# Substitutions in an antibody Fv against a DUF768 domain-containing protein

Our target is a DUF768 domain-containing protein from Acetobacteraceae: MTGEDIDEWLDSWIEAHHQNWGEPSQAVAACLADAEKSGISPRDLNDAANGDLETYLQEEAEAIAEASDEAPEGF

Our starting Fv, numbered sequentially along each chain, is: VH: QVQLVQSGAEVKKPGSSVKVSCKASGGTLTNVFIHWVRQAPGQGLEWMGEILPLIDWTDYNQRFKGRVTITADESTSTAYMELSSLRSEDTAVYYCARSLLLTRASYIDIWGQGTLVTVSS VL: DIVMTQTPLSLSVTPGQPASISCRSSQSLVFSNGVNALHWYLQKPGQSPQLLIYEASNRASGVPDRFSGSGSGTDFTLKISRVEAEDVGVYYCMQTFSSPLTFGQGTKLEIK

A model of the two together, with the target as the first chain:
């Protein structure tokens, strides 16, 4: 799996789970576990998240929420 | 500061097993890999495998696959390495070592004191 | 397996003189984000290994600035600008790019 494939996997995972992932540590554990099931090692996933998966997930979820708040059709 | 404290030296007969413990004090095993590395007398370092206790994920050097089992008990902050079917060439100092999950290259930053395992008939 | 080759395997240095240790990998150790998964350790006599340099060029906490690392891809160098008596031991490079994680053979540094 290439670095671009891992990036795409991670973006898709965040999109699917950001509303329901609970506490940050639980989100990290869930993401790592799901990635492993897809053949992505914990090391490779964390590297795709610039070495800090927890912060990466938090920042991406905030970006998604911020974009939603600015959308004219809803909240 | 986190320290890795290993169990004491062992003397074993060929064909038996050994289980070495590695207790993390001053920290947890939640966001760390615990590695096992051995060093035969007068020789270099050889990586045996690792565990990420957060998701109970293990990875083994294929040279040891089938003989090595790495486990962790998060409640006691202790990791274990069990090596079975011991041979005389398994005589070595066995180190546990830590890398932080949240570092980009997962480099080892802390080593235990080592456990001498002697396999002799 | 990624093979890590160190040269020289033994080095005898007069105190105060520089030392240089080479580490070469059988394949590139650079992740797509530009990070080199190459690290240097020192094992002093009778001790556990200790981290000197991580990600090719970053000194670990407490490591004197006479130690420096450089290189990228497959060729890496550890330099000691002025060797001191406490620098005696065996130096190892290690890759964490892919499993199994592997070390160089070691370079024994002695004072002559």
């Amino acid at each position: 799996m290439t670095g671009e494939d891992i990036d795409e996997w991670l973006d898709s995972w965040i999109e699917a789970h950001h509303q329901n992932w609970g506490e940050p540590s639980q989100a990290v554990a869930a993401c790592l576990a799901d990635a492993e099931k897809s053949g992505i090692s914990p090391r490779d996933l964390n590297d795709a998240a610039n070495g800090d998966l927890e912060t990466y997930l938090q920042e991406e979820a905030e970006a998604i929420a911020e974009a939603s708040d600015e959308a004219p059709e809803g909240f | 500061q986190v320290q890795l404290v290993q169990s004491g030296a062992e003397v074993k007969k060929p064909g038996s097993s050994v289980k070495v413990s590695c207790k993390a004090s001053g920290g947890t095993l939640t966001n760390v890999f615990i590695h096992w590395v051995r060093q035969a007398p007068g020789q270099g370092l050889e990586w045996m495998g690792e565990i990420l206790p957060l998701i109970d994920w293990t990875d083994y050097n294929q040279r040891f696959k089938g003989r090595v089992t790495i486990t962790a008990d998060e409640s006691t902050s202790t990791a274990y390495m069990e090596l079975s079917s011991l041979r005389s060439e398994d005589t070595a100092v066995y180190y546990c070592a830590r890398s932080l999950l949240l570092t980009r290259a997962s480099y080892i930053d802390i080593w235990g004191q080592g456990t001498l395992v002697t396999v002799s008939s | 397996d990624i093979v890590m080759t160190q040269t020289p395997l033994s080095l005898s240095v007069t105190p105060g003189q520089p030392a240089s240790i080479s580490c070469r990998s059988s394949q590139s150790l650079v992740f797509s984000n530009g990070v080199n998964a190459l690290h240097w350790y020192l094992q002093k006599p009778g001790q556990s290994p200790q981290l000197l340099i991580y990600e090719a060029s970053n000194r670990a906490s407490g490591v004197p600035d006479r130690f420096s690392g450089s290189g990228s891809g497959t060729d890496f160098t550890l330099k000691i600008s002025r060797v001191e008596a406490e620098d005696v031991g065996v130096y190892y490079c290690m890759q964490t790019f892919s499993s199994p994680l592997t070390f160089g053979q070691g370079t024994k540094l002695e004072i002559k």

However plausible they look, the structures and binding effects here are all predicted, not measured.

1. If we change heavy glutamate 50 to tyrosine and heavy leucine 102 to tyrosine, predicted binding weakens sharply. Heavy Glu50, in CDR-H2, forms a salt bridge with target Arg43, while heavy Leu102, in CDR-H3, only grazes target Asn46, Gly51 and Leu53. The candidate cannot be placed reliably on the target. Losing the charge pair is a likely cause, though either new ring could also crowd the interface.

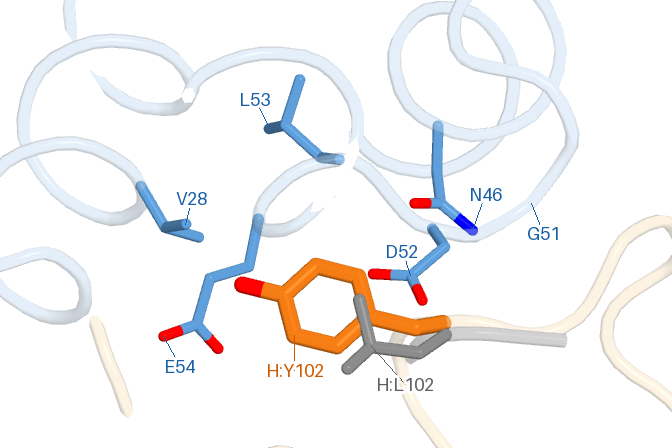
Heavy leucine 102 to tyrosine, overlaid on the earlier pose, with the old side chain gray, the new one orange, and target residues including Asn46 and Leu53 blue. Here and below, any dashes link polar atoms that lie close in one sampled model; only those that persist from model to model count as bonds in the text.

2. Changing heavy tryptophan 57 to methionine greatly weakens modelled binding. This CDR-H2 tryptophan rests against target Glu36 and Pro42, and with methionine no dependable binding arrangement emerges. A thin, flexible chain probably cannot replace the broad, flat face that an indole offers a proline ring.

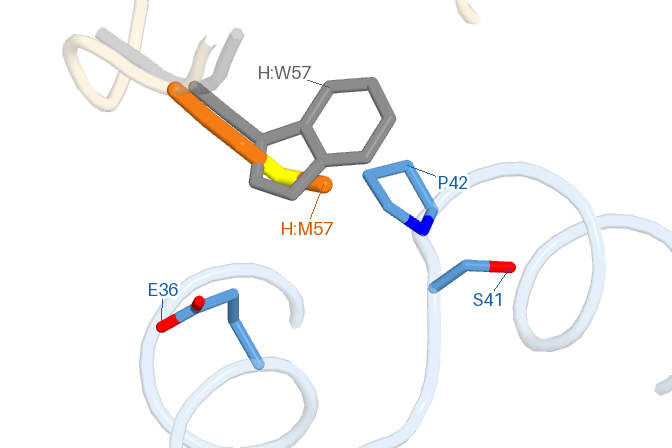
Heavy tryptophan 57 to methionine, with target Glu36, Ser41 and Pro42.

3. For heavy leucine 101 to valine with heavy arginine 104 to proline, the predicted outcome is a loss of affinity. In CDR-H3, the backbone of heavy Leu101 hydrogen-bonds to target Asn46, whereas valine merely brushes target Pro42 and Asn46. Heavy Arg104 lies against target Asn50 and Gly51, and proline keeps only the glycine contact. The lost hydrogen bond may matter most, but this pair cannot tell us.

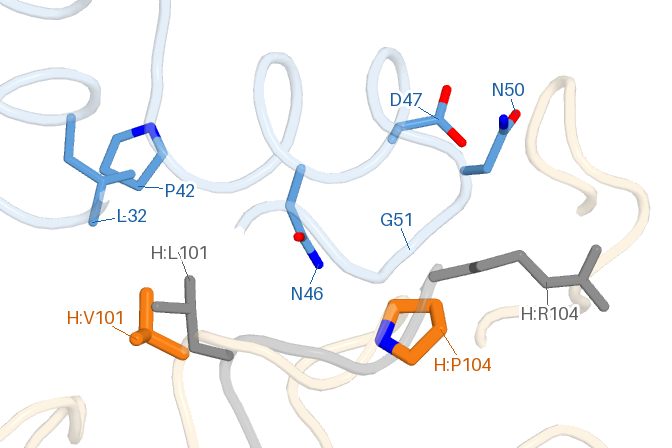
Heavy leucine 101 to valine and arginine 104 to proline, with target Pro42, Asn46, Asn50 and Gly51.

4. Heavy arginine 104 to proline, now with heavy serine 106 to threonine, has essentially no predicted effect on binding. The proline just reaches target Gly51, while threonine turns a faint contact with target Arg43 into a hydrogen bond. Light Ser32 also gains a hydrogen bond to target Asp47. Gains may be offsetting losses, but proline looks tolerable, which casts suspicion on the previous candidate's valine. We keep the starting sequence as the working design.

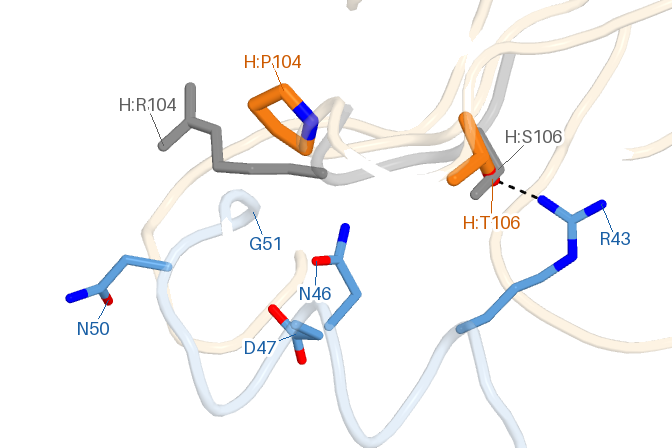
Heavy arginine 104 to proline and serine 106 to threonine, with target Arg43, Asn50 and Gly51.

5. With heavy glutamate 50 to aspartate and light phenylalanine 31 to leucine, the Fv is predicted to bind more tightly. Aspartate keeps the salt bridge to target Arg43, and leucine, in CDR-L1, still leans on target Asp47. Elsewhere, target Arg43 gains packing from heavy Phe33 and a salt bridge from heavy Asp59, and heavy Leu102 settles against target Leu53. We cannot credit either substitution alone, and both enter the working design.

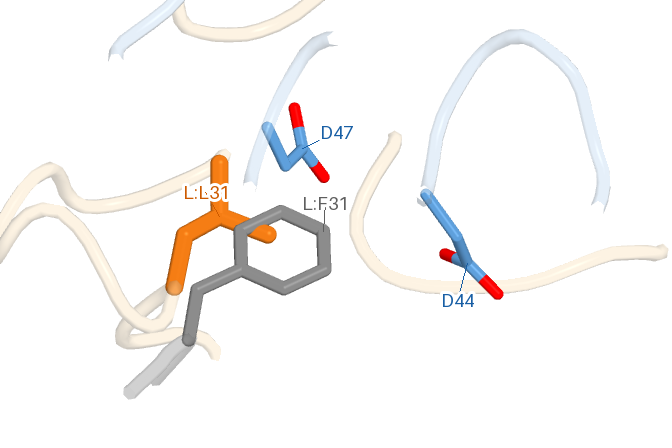
Light phenylalanine 31 to leucine, with target Asp44 and Asp47.

6. If we change heavy tryptophan 57 to leucine, computed binding falls steeply. Where tryptophan covers target Glu36 and Pro42, leucine leaves us without a trustworthy complex. As with methionine, being hydrophobic seems insufficient, so the size and shape of the ring probably count.

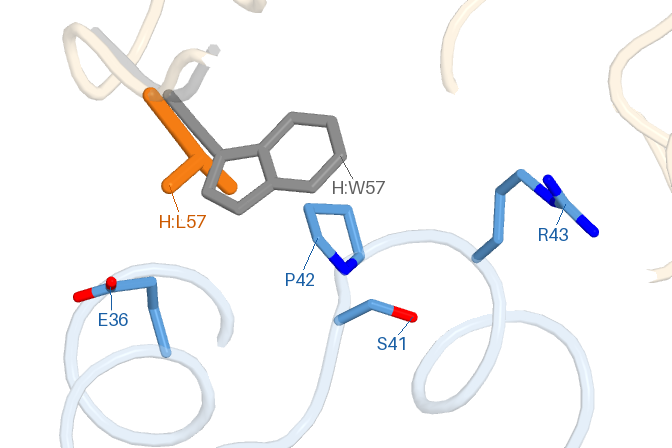
Heavy tryptophan 57 to leucine, with target Glu36, Pro42 and Arg43.

7. Changing heavy leucine 54 to glycine and heavy leucine 101 to tyrosine severely weakens predicted binding. In the working design, heavy Leu54 in CDR-H2 meets Ala29 on a target helix, and the heavy Leu101 backbone bonds to target Asn46. The candidate's placement is uncertain. Glycine removes a nonpolar contact and tyrosine may displace CDR-H3, so either could be responsible.

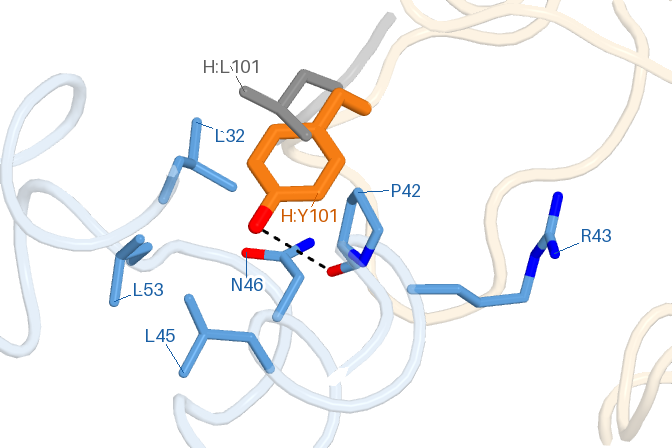
Heavy leucine 101 to tyrosine, with target Leu32, Pro42, Asn46 and Leu53.

8. For heavy leucine 52 to valine with heavy leucine 101 to tyrosine, the prediction is a large loss of affinity. Heavy Leu52 sits against target Pro42, which the shorter valine may not reach, though we have no reliable structure to check. The tyrosine is shared with the previous candidate, making it a suspect, but we have not seen it alone.

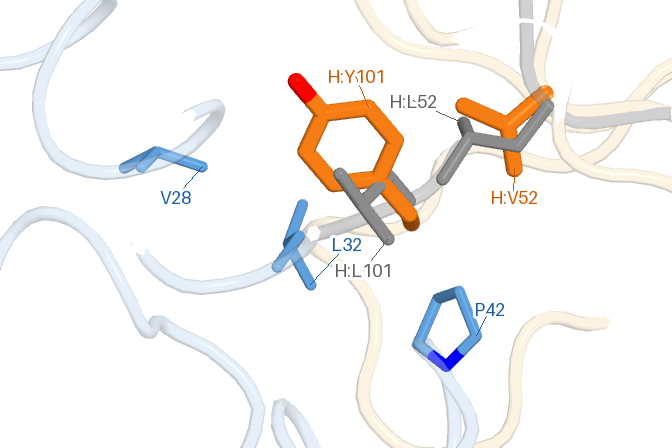
Heavy leucine 52 to valine and leucine 101 to tyrosine, overlaid on the earlier pose, with target Val28, Leu32 and Pro42.

9. Heavy phenylalanine 33 to asparagine with heavy aspartate 50 to tyrosine is computed to be highly unfavorable for binding. Heavy Phe33, in CDR-H1, contacts target Pro42 and Arg43, and heavy Asp50 pairs with that arginine's charge. No convincing complex remains, plausibly because the arginine loses both packing and an acidic partner.

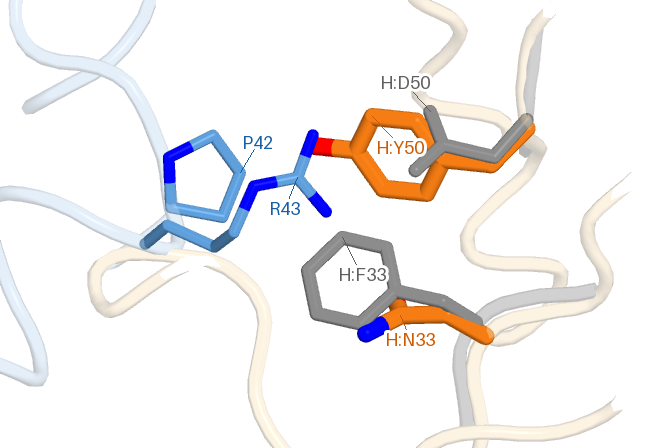
Heavy phenylalanine 33 to asparagine and aspartate 50 to tyrosine, overlaid on the earlier pose, with target Pro42 and Arg43.

10. As for heavy phenylalanine 33 to tyrosine with heavy arginine 104 to proline, this candidate is expected to bind more tightly. Tyrosine stays against target Arg43 but no longer against Pro42, and proline, like the arginine it replaces, only skims the target. Light Ser32 and Asn33 gain hydrogen bonds to target Asp47, while heavy Asp59 loses its salt bridge and heavy Ser106 its packing with target Arg43. The light-chain gains may outweigh those losses. Both substitutions are carried forward.

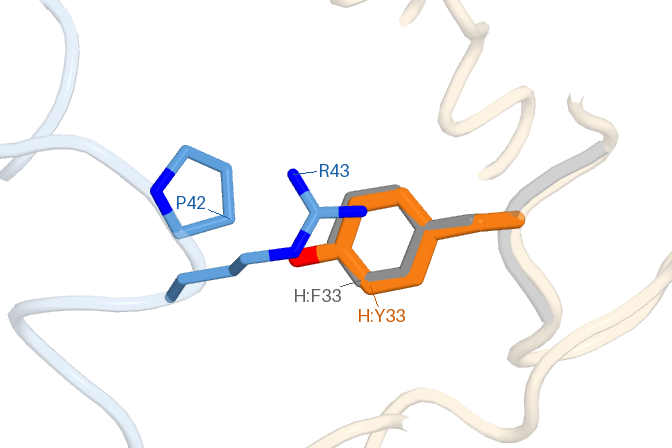
Heavy phenylalanine 33 to tyrosine, with target Pro42 and Arg43.

11. If we change heavy threonine 103 to phenylalanine and heavy proline 104 to tyrosine, modelled binding becomes far weaker. The heavy Thr103 backbone hydrogen-bonds to target Asn46, and heavy Pro104 lightly touches target Gly51. The new contacts cannot be read with confidence, but adjacent aromatic rings may disturb the loop shape that presents this backbone.

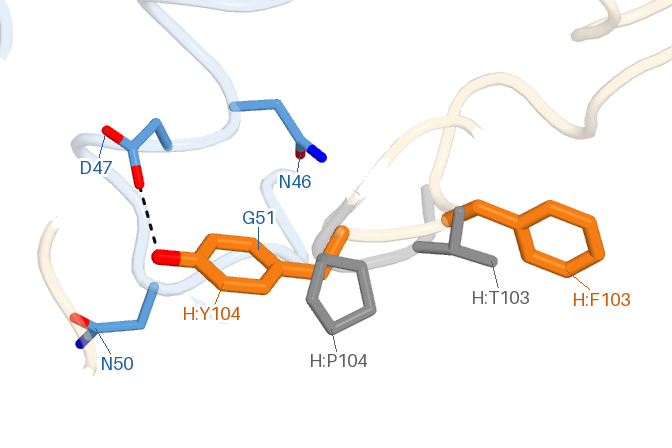
Heavy threonine 103 to phenylalanine and proline 104 to tyrosine, with target Asn46, Asn50 and Gly51.

12. Changing heavy threonine 103 to lysine and heavy serine 106 to glycine greatly weakens predicted binding. Lysine loses the backbone hydrogen bond to target Asn46, and glycine gives up a marginal contact with target Arg43. Light Asn33 also lets go of target Asp47. New bonds from light Ser32 and Asn33 to the target backbone apparently do not compensate. A backbone contact, it seems, can depend on the side chains that shape its loop.

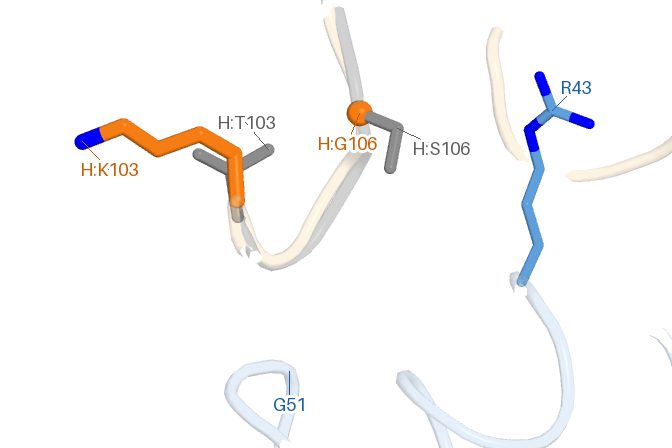
Heavy threonine 103 to lysine and serine 106 to glycine, with target Arg43 and Gly51.

13. For heavy aspartate 50 to glutamate with heavy leucine 102 to valine, the computed outcome is lower affinity. The salt bridge to target Arg43 persists, but valine loses leucine's packing against target Leu53 and only grazes target Gly51 and Asp52. Heavy Tyr33 shifts from target Arg43 to Pro42, heavy Ser106 gains a hydrogen bond to that arginine, and light Asn33 loses its bonds to target Asp47. Valine may simply be too short.

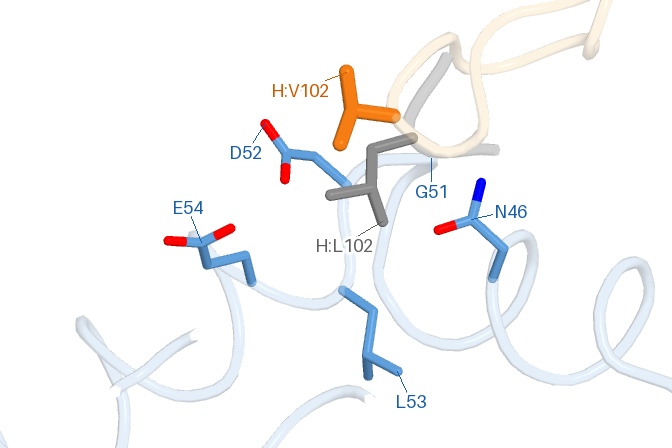
Heavy leucine 102 to valine, with target Gly51, Asp52 and Leu53.

14. Heavy isoleucine 55 to glycine with light serine 32 to arginine is strongly unfavorable for predicted binding. Heavy Ile55, in CDR-H2, covers a nonpolar helical patch of target Ala29, Leu32 and Ala33, while light Ser32 hydrogen-bonds to target Asp47. The candidate finds no well-defined position on the target. Glycine would leave that patch uncovered, although the bulky arginine could also contribute.

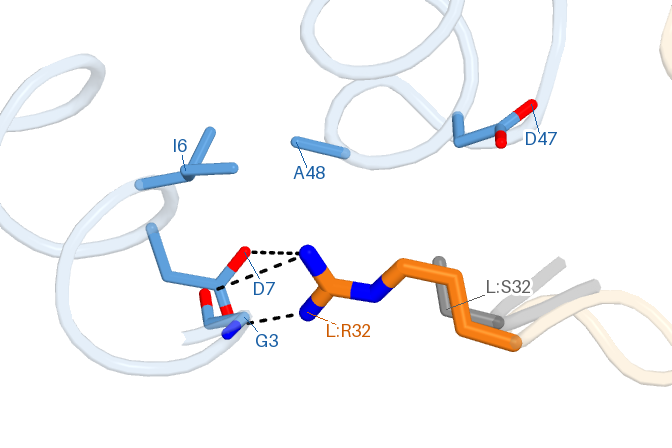
Light serine 32 to arginine, with target Gly3, Asp7 and Asp47.

15. With heavy aspartate 50 to glutamate alone, the Fv is predicted to bind more tightly, so the working design returns to glutamate. Both acids form a salt bridge with target Arg43, so the contacts do not explain the gain, though longer reach may improve the geometry. This points to valine as the liability in candidate 13, and suggests that light Leu31 supplies the benefit in candidate 5.

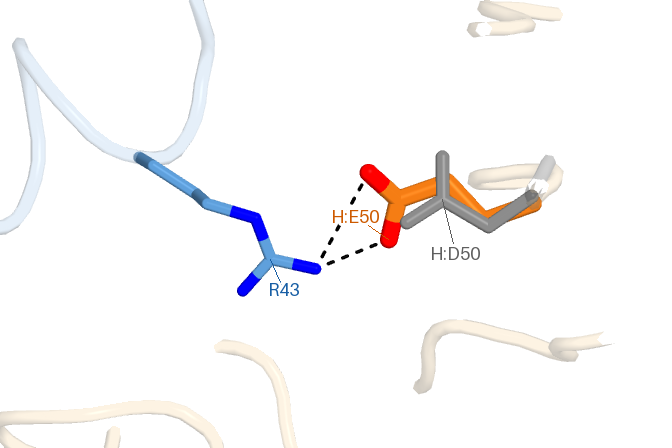
Heavy aspartate 50 to glutamate, with target Arg43.

16. If we change light asparagine 33 to aspartate, predicted binding stays about the same. Packing against target Asn50 survives, but the hydrogen bonds to target Asp47 give way to a close approach of negative charges. That expected penalty may be offset as heavy Pro104 settles onto target Gly51 and light Ser32 bonds to the backbone of target Asp47. We keep asparagine.

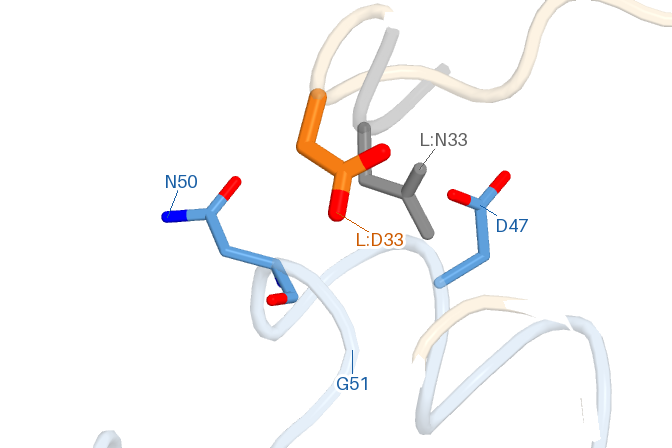
Light asparagine 33 to aspartate, with target Asp47, Asn50 and Gly51.

17. Changing heavy tyrosine 33 to isoleucine and heavy leucine 102 to arginine drastically weakens modelled binding. Tyrosine lies against target Arg43, whereas isoleucine makes no lasting target contact. Arginine trades packing against target Leu53 for salt bridges with target Asp52 and Glu54, and light Asn33 loses its bonds to target Asp47. We cannot divide the blame, but the new charge pairs apparently do not repay what is lost.

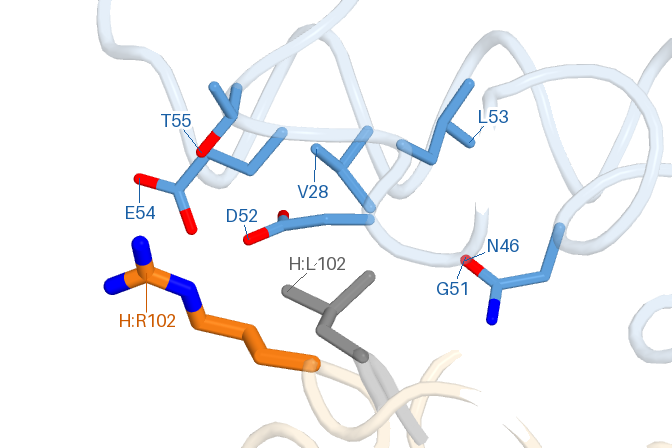
Heavy leucine 102 to arginine, with target Asp52, Leu53 and Glu54.

18. For light serine 32 to arginine alone, the prediction is no real change in affinity. Arginine keeps the backbone hydrogen bond to target Asp47 and replaces serine's side-chain bond with packing. It also contacts target Gly3, bonding to its backbone, and forms a salt bridge with target Asp7. The cost of ordering and desolvating a long side chain may cancel these gains. We keep serine, and the heavy glycine becomes the likely cause of candidate 14's decline.

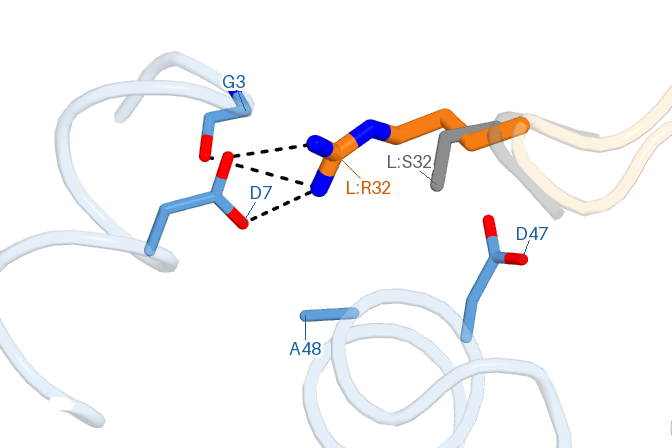
Light serine 32 to arginine, with target Gly3, Asp7, Asp47 and Ala48.

The best design overall is candidate 15, which is predicted to bind far better than the start. It carries heavy phenylalanine 33 to tyrosine, heavy arginine 104 to proline and light phenylalanine 31 to leucine.

Its sequence is: VH: QVQLVQSGAEVKKPGSSVKVSCKASGGTLTNVYIHWVRQAPGQGLEWMGEILPLIDWTDYNQRFKGRVTITADESTSTAYMELSSLRSEDTAVYYCARSLLLTPASYIDIWGQGTLVTVSS VL: DIVMTQTPLSLSVTPGQPASISCRSSQSLVLSNGVNALHWYLQKPGQSPQLLIYEASNRASGVPDRFSGSGSGTDFTLKISRVEAEDVGVYYCMQTFSSPLTFGQGTKLEIK

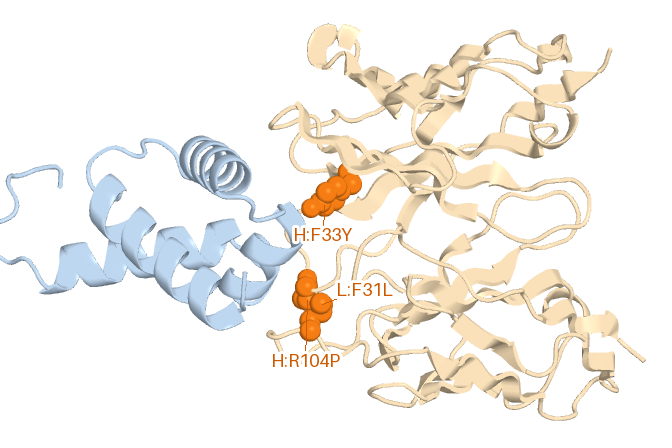
The whole final complex, with the target pale blue, the binder pale orange and the side chains that differ from the start as orange spheres.

So what does this target want from a binder? Around target Arg43, the predictions favor an acid at heavy 50, with glutamate ahead of aspartate, and an aromatic ring at heavy 33. They favor tryptophan at heavy 57 against target Glu36 and Pro42. Beside it, they support keeping the nonpolar heavy Leu52, Leu54 and Ile55 over target Pro42 and the helix bearing Ala29, although that evidence comes from paired substitutions.

In CDR-H3, they favor heavy Leu101 and Thr103, whose backbones meet target Asn46, and a leucine at heavy 102 to reach target Leu53, with proline acceptable at heavy 104. On the light chain, the favored design surrounds target Asp47 with Leu31 and the hydrogen-bonding Ser32 and Asn33, and those last two positions tolerate some change.

The predictions argue against replacing heavy Trp57 with a smaller aliphatic chain or shortening heavy Leu102. Less directly, they warn against tyrosine at heavy 50, glycine at heavy 54 or 55, and larger residues at heavy 101 or 103. They show no advantage in reaching for extra salt bridges with arginine, least of all at the expense of existing packing.